The target was the phosphohistidine phosphatase SixA.

Target sequence: MRLYLVQHGKSLSEAEDPRRPLSPEGREETQRMADWLRELGIRVPEIWHSTKLRARETAEILAEALGARTVEKEGLAPLDDPLPVAEVLKDRAEDLLIAGHLPFLSRLTSLLLTGDPEKEVVKFRFSGCLALLREDFWRMDWFLKPELRR

Starting binder sequence: MPLPPPRSGDPEALAAWREYLEIRDALWPPEERAALDRFYAERLARGSVPYQRIVREAEYYAGQ

Structure prediction before any mutation:
Amino acid sequence: MRLYLVQHGKSLSEAEDPRRPLSPEGREETQRMADWLRELGIRVPEIWHSTKLRARETAEILAEALGARTVEKEGLAPLDDPLPVAEVLKDRAEDLLIAGHLPFLSRLTSLLLTGDPEKEVVKFRFSGCLALLREDFWRMDWFLKPELRR
Amino acid sequence: MPLPPPRSGDPEALAAWREYLEIRDALWPPEERAALDRFYAERLARGSVPYQRIVREAEYYAGQ
């Protein structure tokens, strides 16, 4: 089973817009990542995202490129405990993409790979995509950043 | 619940705690501060993170 973890794209500050939508740069970088994942032949049936507008907009861009449906989920907010999601993923058969936030995505990654959510092993980037593979145990497969593709 | 000060009397931990409160109030919306305080109170109580890390993280995650 493959799990893709995407940090939402750059967003406007609260002072610029209290809903904090993606900035123009954040949309462009997310579109670039979405196009890259499509060209690699990545497919997921659904994309989970948090209730935050910036996460939903990131998920929508990715879903359009990958032909996935979006699913809004509780428990994916920046400060949420990753353990409930890790438990759901333990036995999931279908590939999945989650569009979310730090520190949640970092803590989820660390929990899956090491058993310790506080042991940072990946430095995420806005619109970056981490691929994890679960067979007998979880492994990191790759990490893609939008600046690596021009 | 506000994040309680360190019990150890360690001057470095106390300074980090004060700086955390300043970062929280400057960069985090009022409605998120209670959740942030709980997030760090739990990790400090378990010994999962040191006081100095909470300042860096609170500043870094404010834009996430």
């Amino acid at each position: 089973m493959r799990l893709y973890l995407v940090q939402h794209g750059k967003s406007l500050s609260e002072a610029e817009d209290p809903r904090r939508p993606l900035s123009p740069e954040g949309r462009e970088e997310t579109q670039r990542m979405a196009d890259w994942l499509r060209e690699l032949g990545i497919r997921v049936p659904e994309i989970w995202h948090s209730t935050k507008l910036r996460a939903r907009e990131t998920a929508e861009i990715l879903a359009e490129a990958l032909g996935a449906r979006t699913v809004e989920k509780e428990g994916l907010a920046p400060l949420d405990d990753p353990l409930p999601v890790a438990e759901v993923l333990k036995d999931r058969a279908e590939d999945l993409l989650i569009a979310g936030h730090l520190p949640f995505l970092s803590r989820l990654t660390s929990l899956l790979l090491t058993g310790d959510p506080e042991k940072e092993v990946v430095k995420f980037r806005f619109s970056g995509c981490l691929a994890l593979l679960r067979e007998d145990f979880w492994r990191m497969d790759w990490f893609l950043k939008p600046e690596l593709r021009r | 619940m506000p994040l309680p000060p360190p019990r150890s009397g360690d001057p470095e931990a106390l300074a980090a705690w004060r700086e955390y409160l300043e970062i929280r109030d400057a960069l985090w919306p009022p409605e998120e501060r209670a959740a942030l305080d709980r997030f760090y109170a739990e990790r400090l109580a378990r010994g999962s993170v040191p006081y100095q890390r909470i300042v860096r993280e609170a500043e870094y995650y404010a834009g996430q």

Nothing was measured at the bench: all structures and effects on binding were computed.

## Design 1: E32K and F39L

Following E32K and F39L in binder helix 2, the complex was predicted to be less stable, so the starting design remained the running best. F39 had rested against target L79, P103 and R107, whereas the smaller leucine reached only R107. K32 also brought a positive charge near target K52. Either lost packing or repulsion could explain the decline.

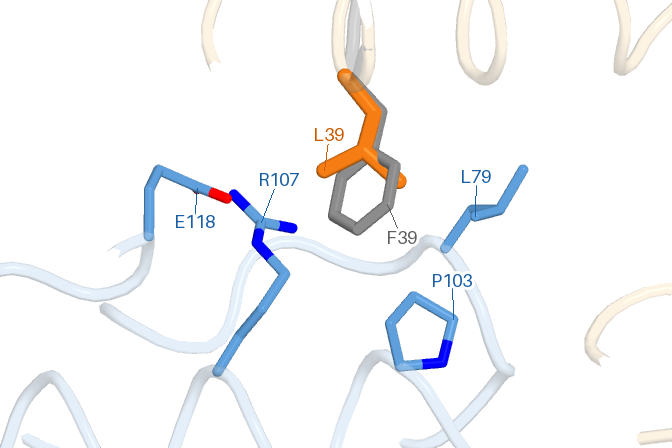
F39L near target L79, P103, R107 and E118, with the old binder laid onto the new pose (old side chain gray, new orange, target blue). Throughout, dashed lines are the polar contacts of just the one model drawn; the description keeps to bonds found in a majority of the models.

## Design 2: V49H and Q64E

In this model, V49H and Q64E appeared to leave the binder better at binding the target, and both were carried forward. Loop position 49 only grazed target E118 with either residue. At the binder's C-terminus, E64 kept hydrogen bonds to target Q7, R54 and H101, and its side chain gained bonds to H8 and the backbone of L102. Its packing shifted from target F126 toward P78 and H101. A carboxylate plausibly suited this histidine- and arginine-lined pocket, although Q64E was not tested alone.

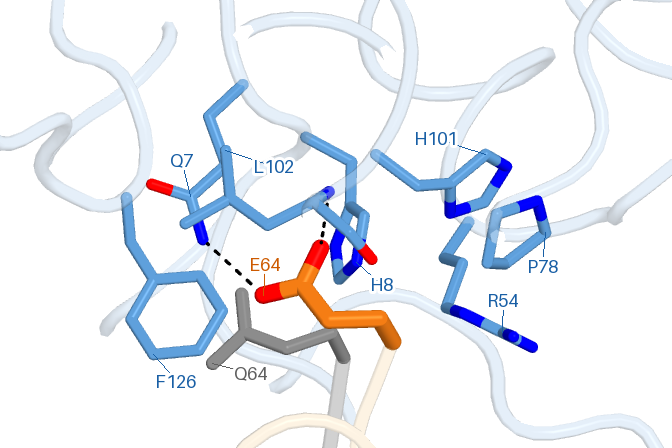
Q64E among target Q7, H8, R54, H101 and L102.

## Design 3: R43N and E64R

R43N and E64R were evaluated next, and this binder was predicted to bind far more weakly than the running best. It could not be placed reliably on the target, leaving only the old contacts as clues. Asparagine could not preserve the salt bridge from R43, in helix 2, to target E118, and R64 would have brought a bulky positive group toward target R54.

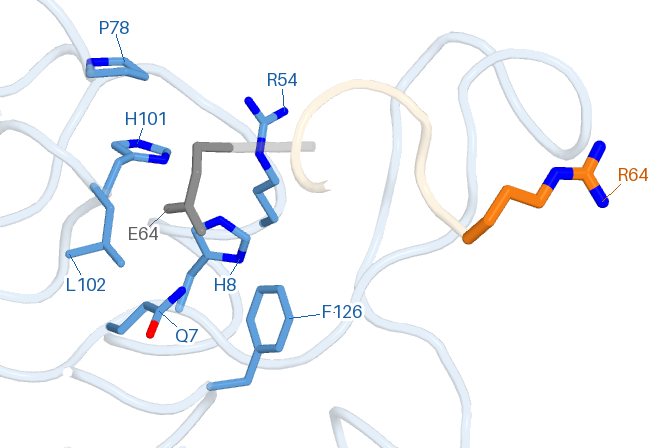
E64R laid onto the earlier design's pose, near target H8, R54 and H101.

## Design 4: A35H, F39T and E64M

In this binder, A35H, F39T and E64M sharply reduced predicted binding, and no dependable bound structure emerged. A35 had only skimmed target L79. The likelier costs were the loss of the F39 ring against target L79 and R107, and of the E64 carboxylate in the polar pocket.

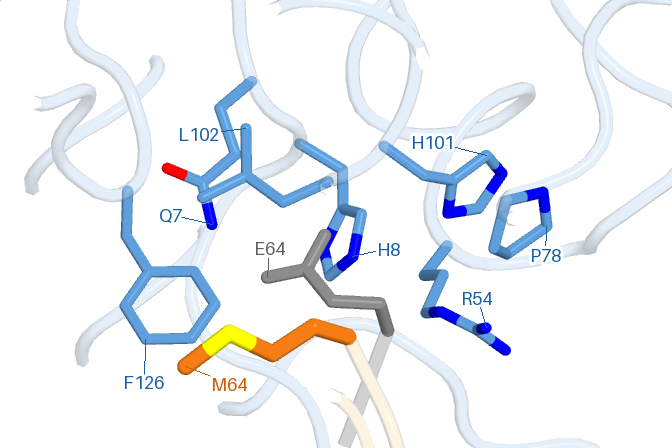
E64M with target Q7, H8, R54, H101 and L102.

## Design 5: R7P and S8P

Predicted affinity with R7P and S8P was improved, making this the running best. Neither loop position touched the target steadily, before or after. Elsewhere, binder F39 regained contact with target P103, lost in design 2, and binder R43 and S48 settled against target E118. Binder W28 and E32 lost their contacts with target L79 and K52, respectively. Proline restricts backbone motion and may have stiffened the loop, but the contacts offered no direct explanation.

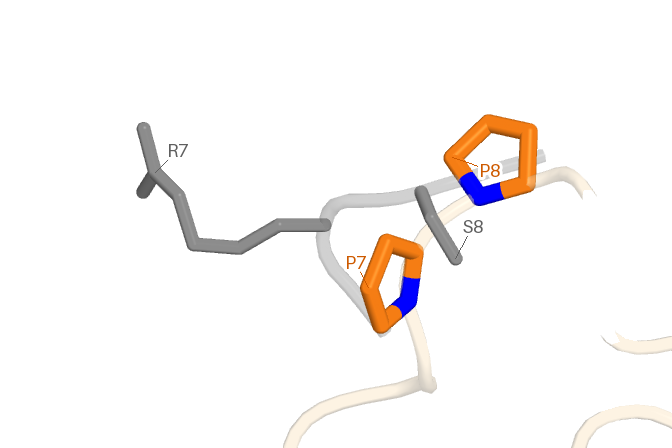
R7P and S8P, with no target residue close enough to draw.

## Design 6: F39N and Y61F

With F39N and Y61F, computed affinity went far down, and the binder's position became uncertain. Asparagine was a small, polar replacement for the ring that had covered target L79, P103 and R107. In helix 3, Y61 had lain against target L102 and P103. Phenylalanine removed only its hydroxyl, but even that conservative change could not be assumed harmless.

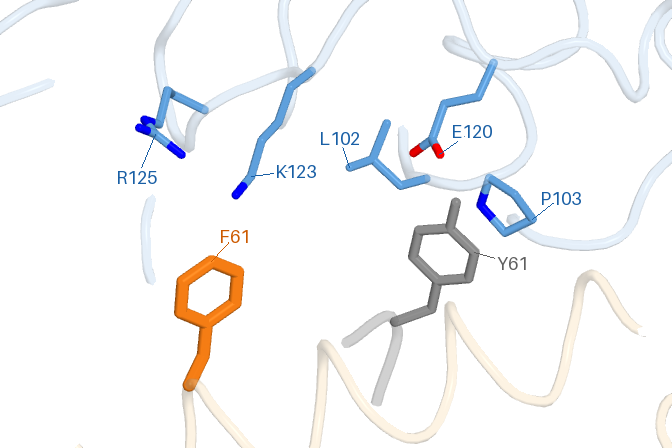
Y61F laid onto the earlier design's pose, near target L102 and P103.

## Design 7: F39Y, R43V and Y60G

Following F39Y, R43V and Y60G, the modelled complex was much less stable, with no trustworthy arrangement of the chains. Valine removed the charge that had paired with target E118. Glycine removed a ring that had leaned on target K123, and may have loosened helix 3. With those changes alongside it, the extra hydroxyl at binder position 39 could not be judged.

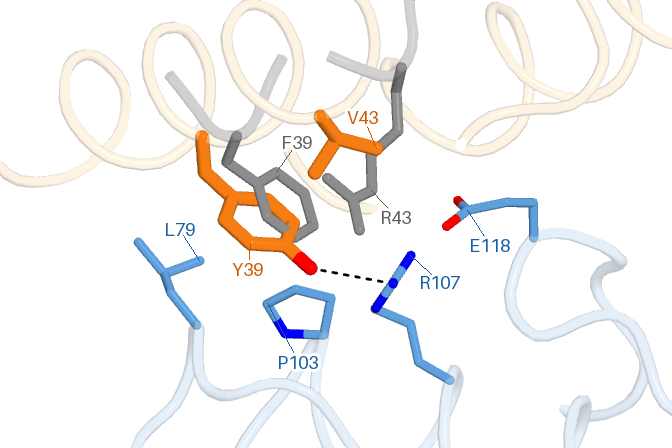
F39Y and R43V with target L79, P103, R107 and E118.

## Design 8: E31D, R43K and R53K

In this model, E31D, R43K and R53K appeared to leave the binder worse at binding, even though every charge was conserved. D31 no longer sat near the like-charged target E14, and K43 kept the salt bridge to target E118. However, K43 lost arginine's packing on that glutamate, and K53, in helix 3, lost the hydrogen bond to its backbone.

Binder S48 and H49 also left target E118, and binder R56 lost its salt bridge to target E120. Contacts gained with target L79, K52 and R20 did not compensate. Arginine's broad, flat end group may have mattered as well as its charge.

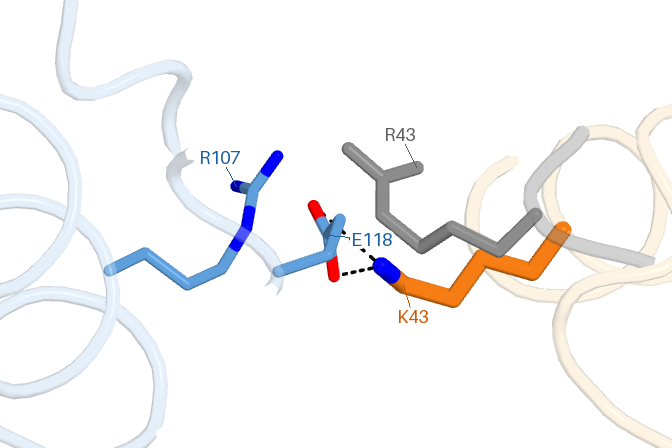
R43K with target R107 and E118.

## Design 9: A35E, R53Q and Y61A

When A35E, R53Q and Y61A were evaluated, the binder was predicted to bind far more weakly than the running best. Its placement was unreliable, so the causes could only be inferred. Alanine lacked the ring that had covered target L102 and P103, glutamine may not have reached the backbone of target E118, and E35 would have put a charge near the nonpolar target L79.

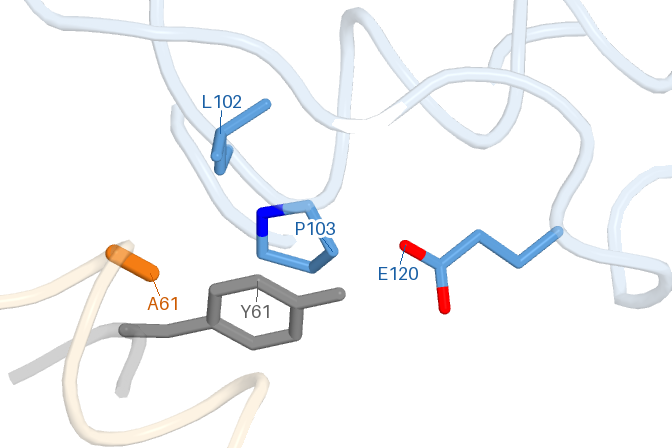
Y61A with target L102, P103 and E120.

## Design 10: A35S and Y61E

In this binder, A35S and Y61E greatly reduced predicted binding. S35, like alanine, only brushed target L79. E61 gave up target P103 and engaged the polar pocket, forming a salt bridge with target R54 and hydrogen bonds to H101 and the L102 backbone. Meanwhile, binder E64 lost hydrogen bonds to target H8 and R54. The two glutamates may have competed for one site, so that attractive new contacts came at the expense of existing ones.

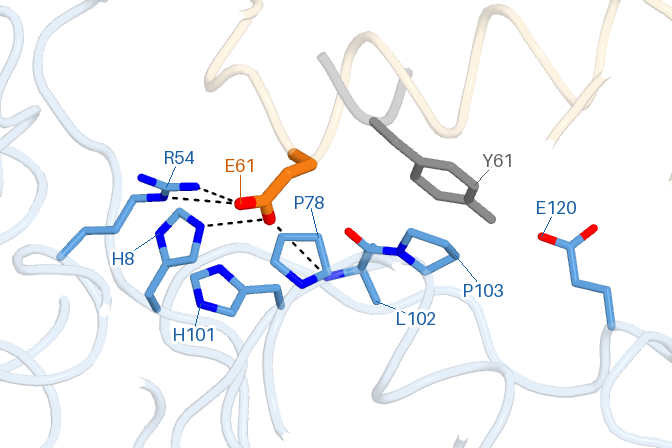
Y61E among target H8, R54, H101, L102 and P103.

## Design 11: P29I and R43L

Predicted affinity with P29I and R43L was severely compromised, and no clear binding mode was found. Leucine could not form a salt bridge with target E118, echoing the asparagine and valine tried there. P29 had scarcely met target E14, but it may have helped shape the loop leading into helix 2.

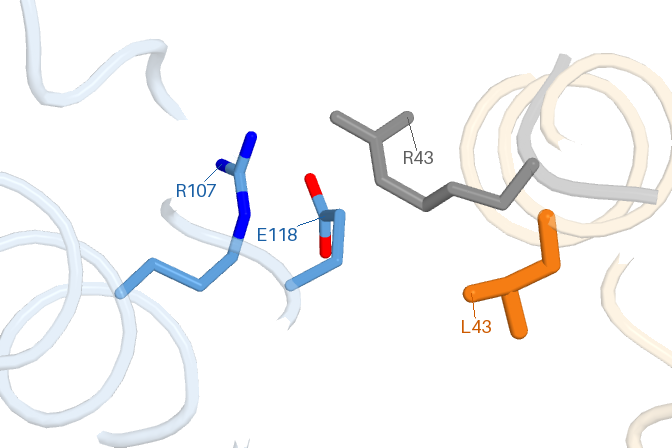
R43L laid onto the earlier design's pose, near target R107 and E118.

## Design 12: L36K and E64G

With L36K and E64G, computed affinity fell steeply, and the binder could not be positioned with confidence. Glycine removed the side chain that had hydrogen-bonded to target Q7 and H8. Lysine added a charge in helix 2 where leucine had lightly touched target L79. Either could have contributed.

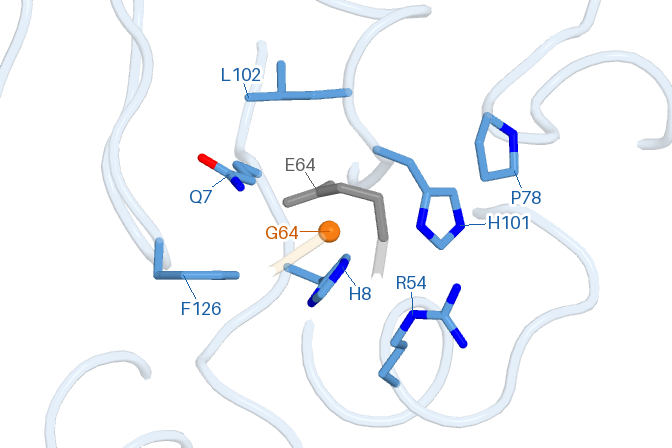
E64G with target Q7, H8, R54, H101 and L102.

## Design 13: Y60D and E64M

Following Y60D and E64M, the complex was predicted to be less stable. Y60 had touched target K123 and hydrogen-bonded to the backbone of F124, whereas the short aspartate made no lasting contact. M64 kept backbone hydrogen bonds to target R54 and H101 and nestled against L102 and F126, but lacked glutamate's side-chain bonds. Because methionine still fitted here, the larger drop in design 4 may have involved F39T or A35H.

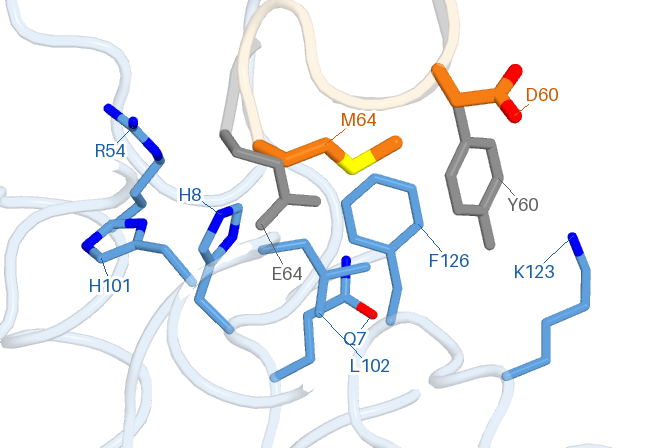
E64M and Y60D with target R54, H101, L102, K123 and F126.

## Design 14: R53K and R56Y

In this model, R53K and R56Y appeared to leave the binder far worse at binding. K53 again failed to hydrogen-bond to the backbone of target E118, and binder S48 lost contact with that residue. Y56 gained a hydrogen bond to target K123 but forfeited the salt bridge to target E120. Both helix 3 substitutions thus seemed to loosen the hold on this acidic stretch.

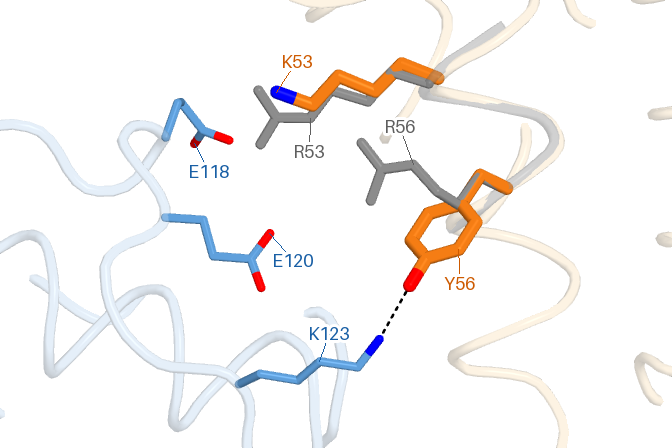
R53K and R56Y with target E118, E120 and K123.

## Design 15: L36Y and Y61S

L36Y and Y61S were evaluated, and this binder was expected to bind far more weakly than the running best. Its bound position was unresolved. Serine, like alanine, was probably too small to cover target L102 and P103, while the effect of the bulkier Y36 remained unknown.

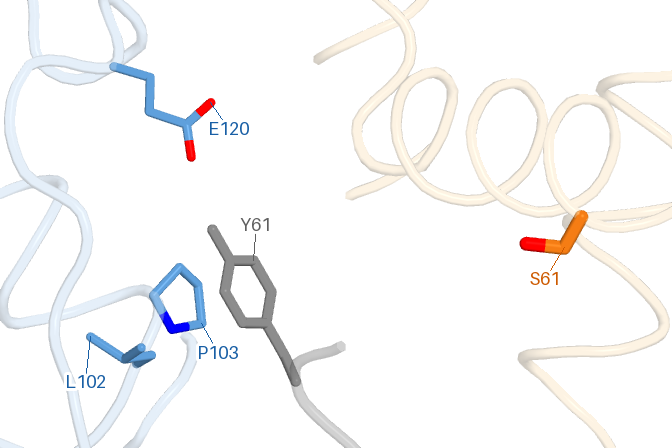
Y61S laid onto the earlier design's pose, near target L102, P103 and E120.

## Design 16: A15R, R46S and Y60E

In this binder, A15R, R46S and Y60E boosted predicted binding, and all three were kept. Positions 15 and 46, in helices 1 and 2, had no persistent target contact before or after. E60 exchanged tyrosine's packing and hydrogen bond for a salt bridge with target K123. Being one methylene longer than aspartate, glutamate may have spanned a gap that D60 could not, although indirect effects of the other two substitutions could not be excluded.

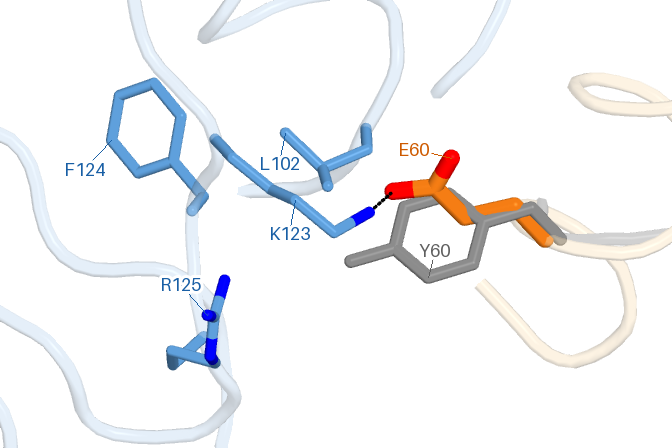
Y60E with target L102, K123, F124 and R125.

## What the predictions favored

Design 16 was the best overall and was predicted to bind far better than the start. It carried R7P, S8P, A15R, R46S, V49H, Y60E and Q64E.

Final binder sequence: MPLPPPPPGDPEALRAWREYLEIRDALWPPEERAALDRFYAERLASGSHPYQRIVREAEEYAGE

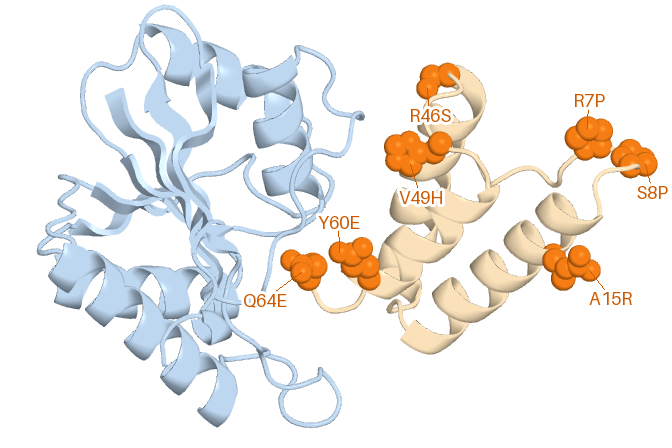
The whole final complex, with the target pale blue, the binder pale orange and side chains that differ from the start as orange spheres.

Every design changed several residues, so preferences at single positions remained inferences. The predictions favored glutamate at binder position 64, in the pocket formed by target Q7, H8, R54 and H101. They also favored two aromatic binder residues: F39 against target L79, P103 and R107, and Y61 against target L102 and P103.

Along the target's charged loop, they favored long, complementary side chains: binder R43 and R53 at target E118, binder R56 at target E120, and binder E60 at target K123. Away from the interface, the proline pair at binder positions 7 and 8 was also preferred.

The predictions argued against shrinking the rings at binder positions 39 and 61, replacing the interface arginines even with lysine, removing the carboxylate at 64, or placing a rival carboxylate at 61.